# Minibinder design against a bacterial HTH hxlR-type domain-containing protein

The target is a bacterial HTH hxlR-type domain-containing protein.

Target sequence: MNRTDIQNGSYADCPIRMILARISDKWSILTLFTLTQAPVMRFNELQKTIPDISQKMLTVTLRTLEEDGLVKRQIYAQVPPKVEYSLTDRAMSLLPHINSLISWAQENMDDIINDRKTRRGK

Starting binder sequence: MSEKIMRKLMRAARKGDRDDIQGGFYNLVDAAGEKPLTKEEQERLARFLKKVVRNLPPEFKEEREELEEIIEAIEKYIASQ

The predicted pose of the binder on its target:
């Protein structure tokens, strides 16, 4: 991303904006990390494991992640039928970078919050 | 098979709410997969899914195709018994 891309209004199509949107989305992050717990998970397993997520929110989250190539959905047309979700190689390569950001936040946010209080409203 | 799950999915199909159709379908599949289905339960499931397909808005082609694959698999399995 460079200054010209931002000035021309092309930021909306930028891959960086898409990644930042996923990082900022609580449900996307929770779903991705939940999927690291097993090779595959079913829809109800994910819903049970992720606190407070609704059926609709999980559905939207999984579809968005699938569209971004971060989650794979596999349907087995068998009896009984089965649907499974797993992480793609792309998601596996992304997660260490997200972990690094989380670690940075854990190390710095108390100081940032304290600095903000000191500067804003003594 | 939970009648609550089936009613919720049918309402979503009639309303045309894509997210509730997809989520309801996955919830139904997981419930159906908890234990082996009797022949009667398989027949009921196939009939119910056909009803859902008839109520889907025309723009939901991917959802229709997925449901039809499941229906075909169930009917084929029933015929082999």
């Amino acid at each position: 991303m460079n200054r010209t891309d931002i000035q021309n209004g092309s930021y909306a199509d930028c891959p960086i904006r898409m990644i930042l949107a996923r990082i900022s989305d609580k449900w996307s992050i929770l779903t991705l990390f939940t999927l690291t717990q097993a090779p595959v998970m079913r829809f109800n397993e994910l819903q049970k494991t992720i606190p407070d997520i609704s059926q609709k929110m999980l559905t939207v989250t999984l579809r968005t992640l699938e569209e971004d190539g971060l989650v794979k959905r596999q349907i087995y047309a068998q009896v009984p039928p089965k649907v499974e979700y797993s992480l793609t190689d792309r998601a596996m390569s992304l997660l260490p970078h997200i972990n690094s950001l989380i670690s940075w936040a854990q190390e710095n946010m108390d100081d940032i919050i304290n600095d903000r209080k000191t500067r804003r409203g003594k | 098979m939970s009648e609550k799950i089936m009613r919720k999915l049918m309402r979503a199909a009639r309303k045309g709410d894509r997210d509730d159709i997809q989520g309801g379908f996955y919830n139904l599949v997981d419930a159906a997969g908890e234990k082996p289905l009797t022949k009667e339960e398989q027949e009921r499931l196939a009939r119910f899914l056909k009803k859902v397909v008839r109520n889907l808005p025309p723009e939901f082609k991917e959802e229709r195709e997925e449901l039809e694959e499941i229906i075909e698999a169930i009917e084929k399995y029933i015929a082999s018994q």

Nothing here has been measured at the bench: all structures and outcomes are computed predictions.

## 1. N27F/V29A

N27F/V29A ranks far worse than the starting design, which remains the running best. On the binder's helix 2, N27 hydrogen-bonds to target N44 and Q55, while V29 rests against target P81 and K82. The mutant cannot be placed reliably on the target. Phenylalanine has no side-chain group to make those bonds and alanine covers less surface than valine, so either change could be responsible.

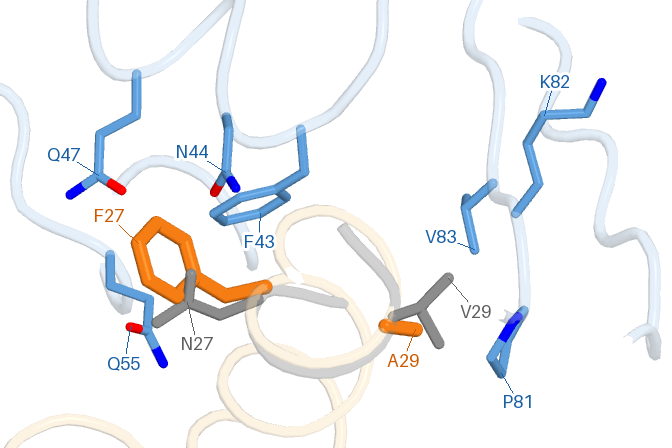
N27F/V29A near target N44, Q55, P81 and K82, with old side chains in gray, new ones in orange and target residues in blue. Here and below, any dashes link polar atoms that lie close in one sampled model; the text follows the consensus of the predictions, so the two can differ.

## 2. V29F/D30I

V29F/D30I is predicted to bind much more weakly. In the running best, binder D30 on helix 2 forms a salt bridge with target R42 and hydrogen-bonds to the backbone of target F43 and N44. Isoleucine can do neither, and a phenylalanine at binder position 29 may crowd target P81 and K82. No dependable complex emerges, and the effects of the changes cannot be separated.

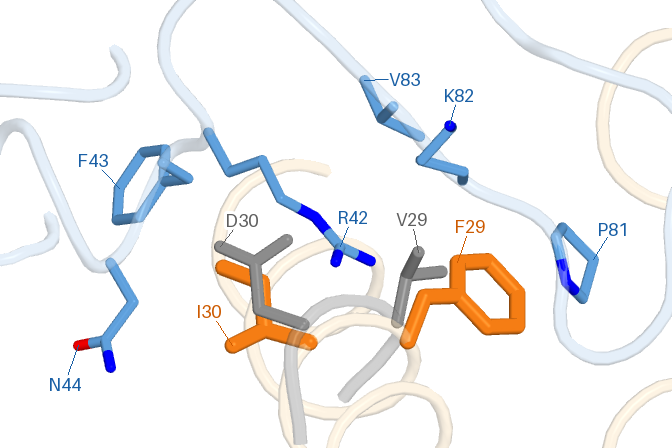
V29F/D30I beside target R42, F43, N44, P81 and K82.

## 3. D30F/A32I

The D30F/A32I mutant underperforms badly in silico, and its binding mode is left unresolved. Phenylalanine removes the carboxylate that engages target R42, F43 and N44. Binder A32, further along helix 2, only grazes target P80, which makes position 30 the likelier source of the damage, though isoleucine may contribute.

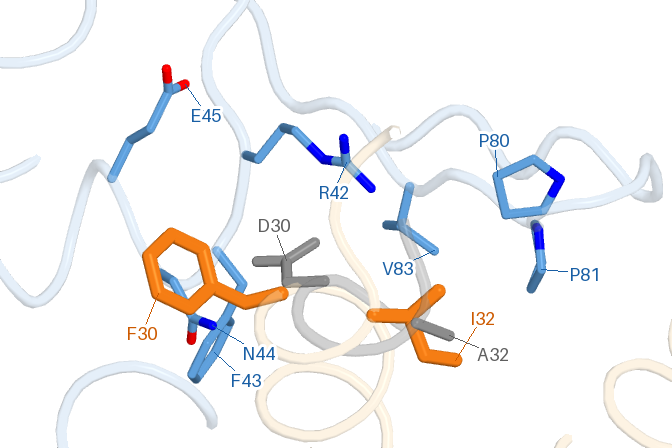
D30F/A32I laid onto the earlier design's pose, with target R42, F43, N44 and P80.

## 4. A32L

A32L ranks better and becomes the running best. Where alanine hardly reaches target P80, leucine settles against it, and binder E34 in the following loop gains a salt bridge with target R42. The proline ring offers a nonpolar surface, and covering it with a longer aliphatic side chain plausibly explains the gain.

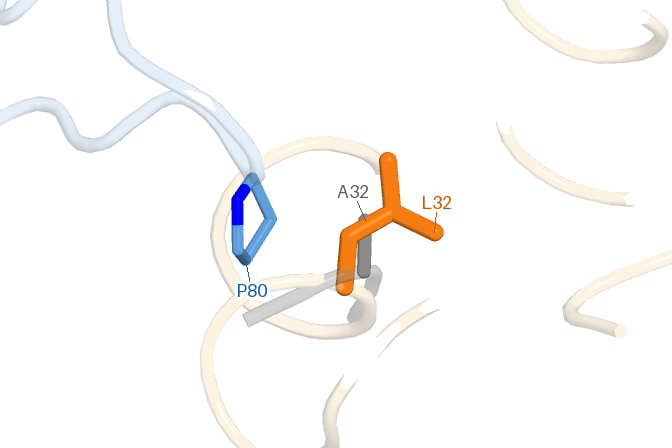
A32L next to target P80.

## 5. E34Q/Y77H

With E34Q/Y77H, the design ranks about the same, and neither change is kept. Glutamine at binder loop position 34 gives up the salt bridge to target R42 and finds no lasting partner. On helix 4, binder H77 lies against target V79 as the tyrosine does. Unless the changes offset each other, neither that salt bridge nor the larger ring appears essential.

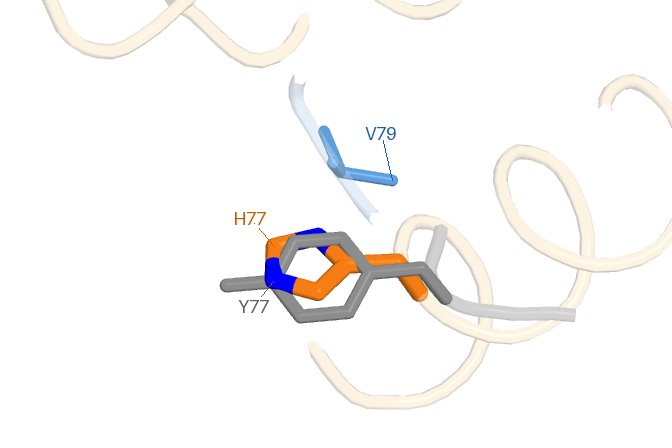
Y77H next to target V79.

## 6. D19Q/D30F

D19Q/D30F is expected to be a far weaker binder. Binder D19, early in helix 2, contacts target K56 and V60 and pairs with target R63, while binder D30 holds the backbone of target F43 and N44. The mutant lacks both charges and has no trustworthy docked structure. It shares D30F with mutant 3, which casts suspicion on that change without isolating it.

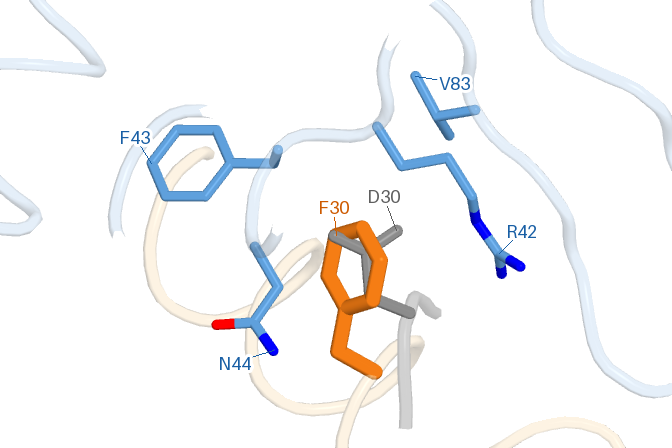
D30F among target R42, F43, N44 and V83.

## 7. D30N/A73G

D30N/A73G ranks far worse, with no reliable placement on the target. Asparagine is close to aspartate in shape but is neutral, and may accept hydrogen bonds from the backbone of target F43 and N44 less well. Glycine at binder position 73 removes the methyl group touching target A77 and could also loosen helix 4. Either explanation fits.

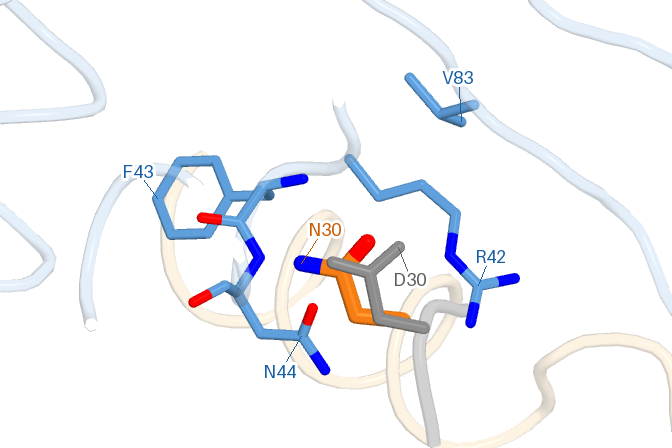
D30N laid onto the earlier design's pose, near target R42, F43 and N44.

## 8. A73W

On its own, A73W is predicted to bind more weakly. The binder's alanine touches only target A77, whereas tryptophan spreads across target A77, Q78 and V79. Meanwhile, binder V29 loses contact with target K82. The bulky ring may nudge helix 4 away from this target loop and disturb the fit elsewhere, despite touching more of the loop itself.

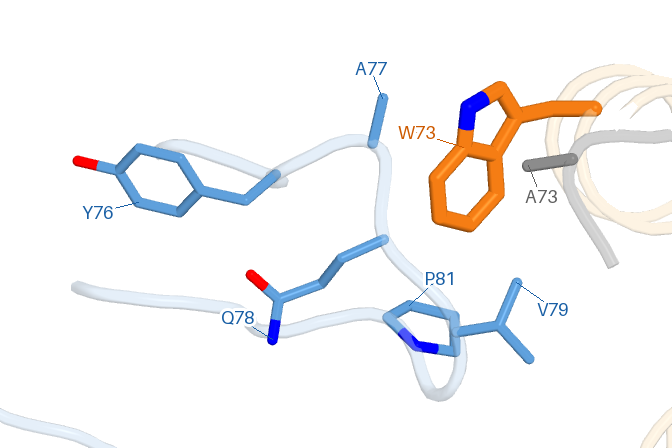
A73W beside target A77, Q78 and V79.

## 9. E66A/A73H

E66A/A73H underperforms the running best by a wide margin in silico. On helix 4, binder E66 pairs with target R73 and leans on target I75; alanine does neither. Binder H73 hydrogen-bonds to the backbone of target A77 and reaches target Q78 and V79, while binder E34 loses its salt bridge to target R42. The lost glutamate contacts and the added bulk at position 73 could both be costly.

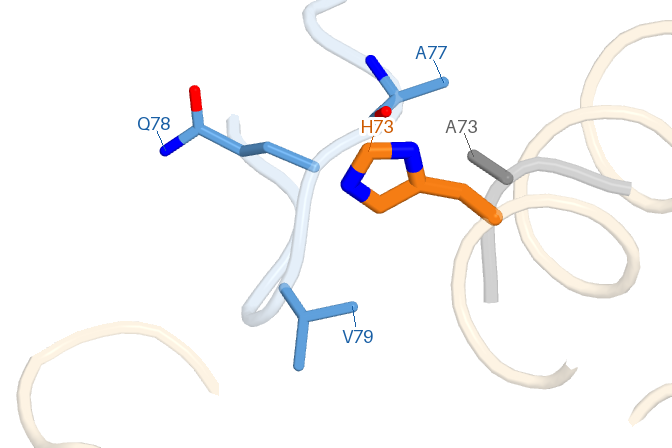
A73H with target A77, Q78 and V79.

## 10. M10L/D19V

M10L/D19V is predicted to bind more tightly, and both changes join A32L in the running best. Binder V19 gives up the aspartate's salt bridge to target R63, keeps contact with target K56 and V60, and adds target T59. Nearby, binder Q22 trades its hydrogen bond to target R63 for simple contact, and binder R18 no longer rests on that arginine.

Valine probably suits the methyl groups of target T59 and V60. Binder position 10, on helix 1, has no persistent target contact before or after, although an indirect contribution cannot be excluded.

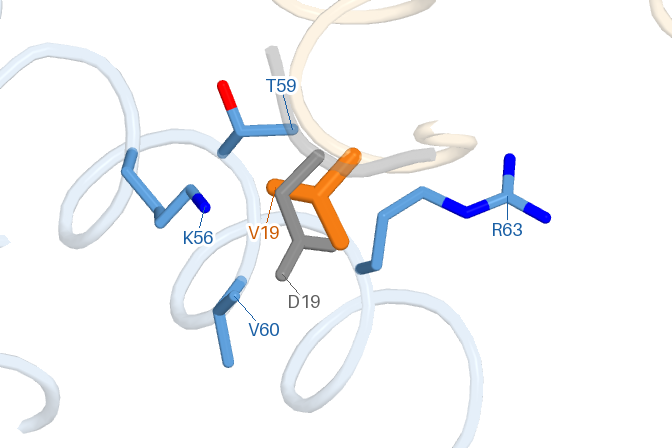
D19V among target K56, T59, V60 and R63.

## 11. L32A

The reversion L32A ranks worse, so leucine stays. In the running best, binder L32 lies against target P81. Alanine only brushes target P80, and binder L37 loses its own contact with P80. Together with mutant 4, this suggests that the target's adjacent prolines favor a nonpolar side chain long enough to reach them.

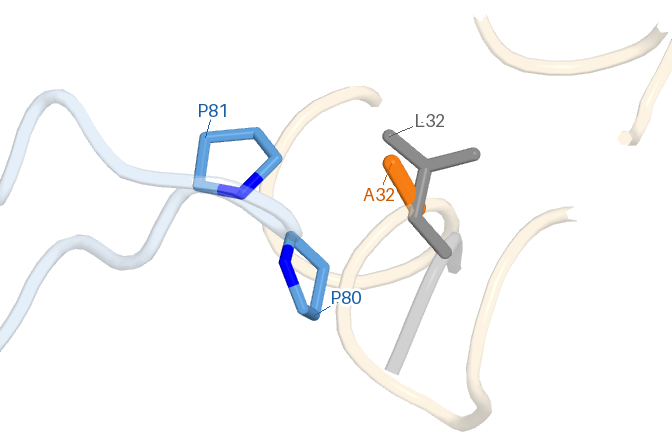
L32A beside target P80 and P81.

## 12. E62D/A73S

E62D/A73S is expected to be a much weaker binder. Aspartate preserves the charge at binder position 62 on helix 4 but loses the salt bridge to target R73, presumably because it is shorter. Binder S73 stays against target A77 and adds a hydrogen bond to its backbone, while binder Q22 loses touch with target R63. The missing salt bridge may matter, as may serine's lower helix propensity.

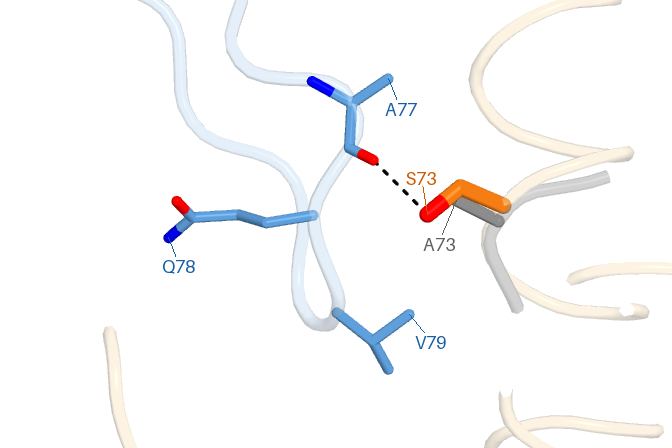
A73S near target A77, Q78 and V79.

## 13. D30E

D30E alone ranks far worse. Glutamate retains the salt bridge to target R42 and contact with target N44, but the hydrogen bonds to the backbone of target F43 and N44 disappear. Distant salt bridges also go, from binder D17 to target K56 and from binder E62 to target R73. Charge is apparently not enough here: an extra methylene seems to misplace the carboxylate and shift the wider interface.

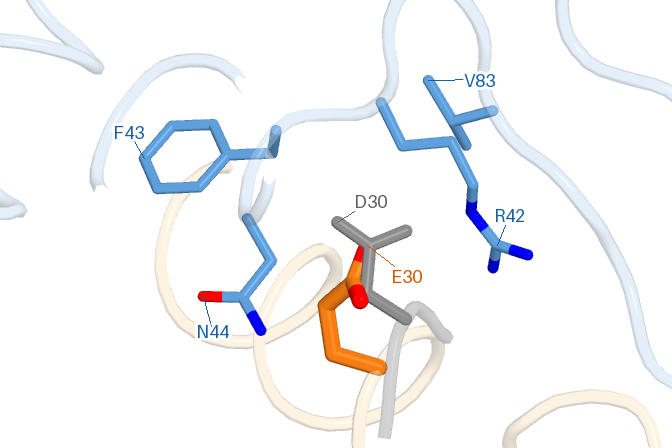
D30E with target R42, F43, N44 and V83.

## 14. D30F

D30F, now without a second change, is predicted to bind far more weakly. No credible bound arrangement is found. The ring cannot replace the aspartate's salt bridge to target R42 or its hydrogen bonds to the target backbone. Since this change is sufficient here, it could well account for mutants 3 and 6 too.

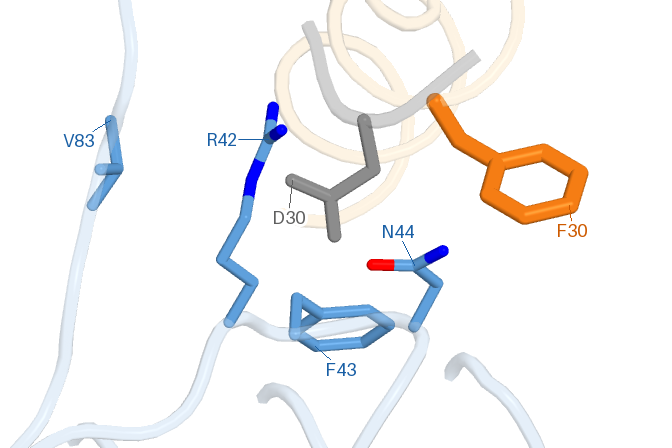
D30F near target R42, F43, N44 and V83.

## 15. E69N/A73F

E69N/A73F underperforms in silico. On helix 4, binder E69 touches target A77; asparagine loses that contact, as does neighboring binder I70. Binder F73 extends over target A77, Q78 and V79, much like the tryptophan in mutant 8. A large ring may again disturb how the helix meets the loop, although E69N could share the blame.

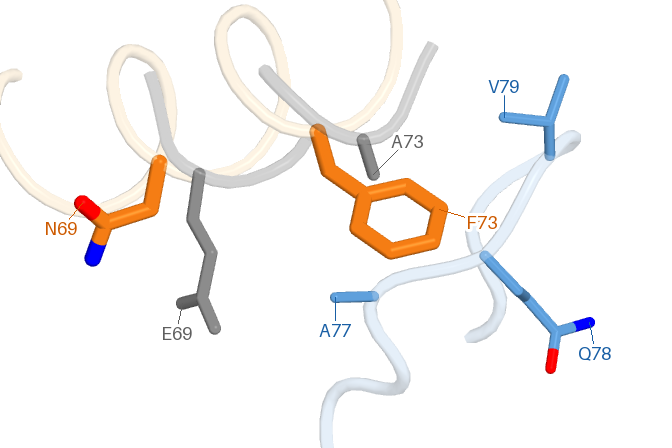
E69N/A73F beside target A77, Q78 and V79.

## 16. K35R/E66G

The K35R/E66G mutant is expected to be a weaker binder. Binder loop position 35 only skims target P80, whether lysine or arginine. Glycine at binder position 66 loses the salt bridge to target R73 and the contact with target I75, and may destabilize helix 4. E66G is thus the more plausible cause, in line with mutant 9, though neither mutant isolates this position.

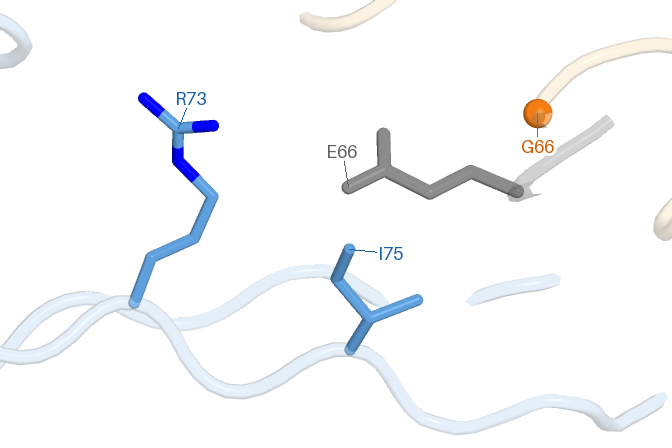
E66G with target R73 and I75.

## 17. K35E

K35E leaves the ranking essentially unchanged and is not carried forward. Lysine and glutamate alike make only glancing contact with target P80. Tolerance of a charge reversal suggests that this binder loop position contributes little to the interface.

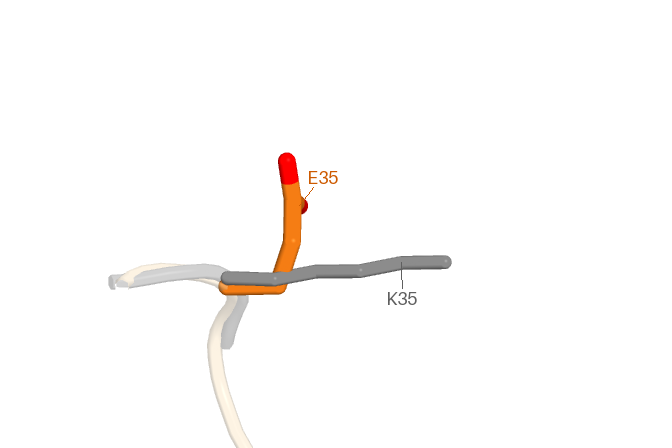
K35E, with no target residue close enough to be drawn.

## 18. G23A/Y26D

G23A/Y26D strongly outperforms the running best in silico and replaces it. On helix 2, binder A23 sits against target T59, which glycine scarcely reaches. Binder D26 forms a salt bridge with target R73 where tyrosine offers a hydrogen bond. It gives up target V83 but stays against target F43 and Y85, and now hydrogen-bonds to Y85.

Binder Q22 gains contacts with target T59 and R73 and a hydrogen bond to target R63, while binder E62 and E66 lose their salt bridges to R73. The aspartate appears to take over pairing with that arginine, and its smaller size may let helix 2 sit closer. Alanine may also steady the helix, so neither change can claim the gain alone.

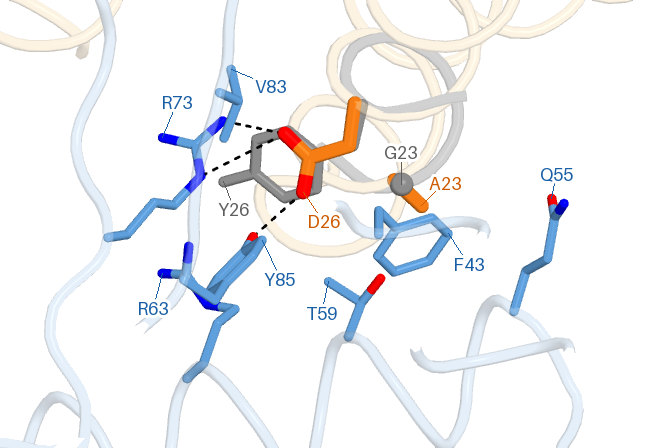
G23A/Y26D among target F43, T59, R73 and Y85.

## 19. V19D/D30E

V19D/D30E ranks far worse, and neither change is kept. Binder D19 regains its salt bridge to target R63, but leaves target T59 and V60 and sits near the like-charged target E67. Binder E30 hydrogen-bonds to target N44, including its backbone, yet loses the backbone bond to target F43 and the salt bridge to target R42. Given mutant 13, D30E could explain the drop, with V19D possibly adding to it.

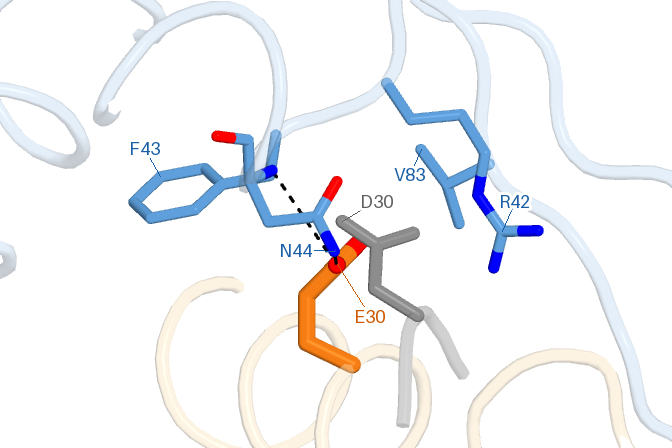
D30E beside target R42, F43, N44 and V83.

## The best design

Mutant 18 is the best overall. It carries M10L/D19V/G23A/Y26D/A32L, ranks far better than the starting design and has a confidently predicted interface.

Final binder sequence: MSEKIMRKLLRAARKGDRVDIQAGFDNLVDALGEKPLTKEEQERLARFLKKVVRNLPPEFKEEREELEEIIEAIEKYIASQ

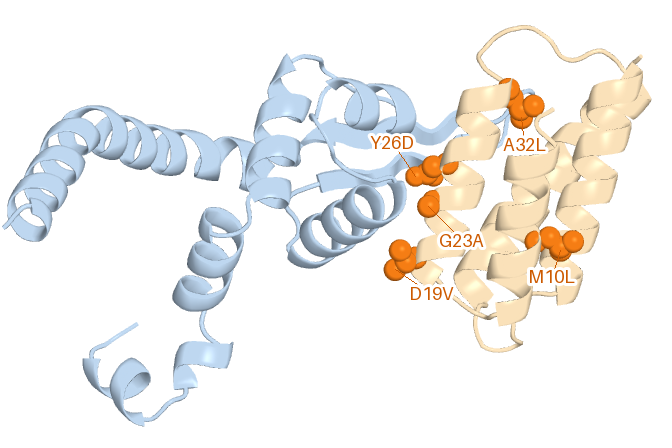
The whole final complex, with the target in pale blue, the binder in pale orange and side chains that differ from the start as orange spheres.

## What this target wants from a binder

The predictions favor an interface built on binder helix 2, with aspartate at position 30 meeting target R42 and the backbone of target F43 and N44. Length seems to matter along with charge, since every mutant that replaces this aspartate ranks far worse, even with glutamate. They also favor the combination of binder D26, facing target R73 and Y85, and binder A23, facing target T59.

Around these residues, the preference is for aliphatic side chains: leucine at binder position 32 against the target's P80 and P81 stretch, and probably valine at position 19, tested together with M10L, against target T59 and V60. On helix 4, alanine at binder position 73 is never bettered. Tryptophan ranks worse there, as do the paired changes that include glycine, serine, histidine or phenylalanine.

The predictions argue against replacing binder D30, adding bulk opposite the target's A77 to V79 loop, and, less certainly, shortening binder E62 or E66 without giving target R73 a new acidic partner. Binder positions 34, 35 and 77 appear to tolerate the changes tried.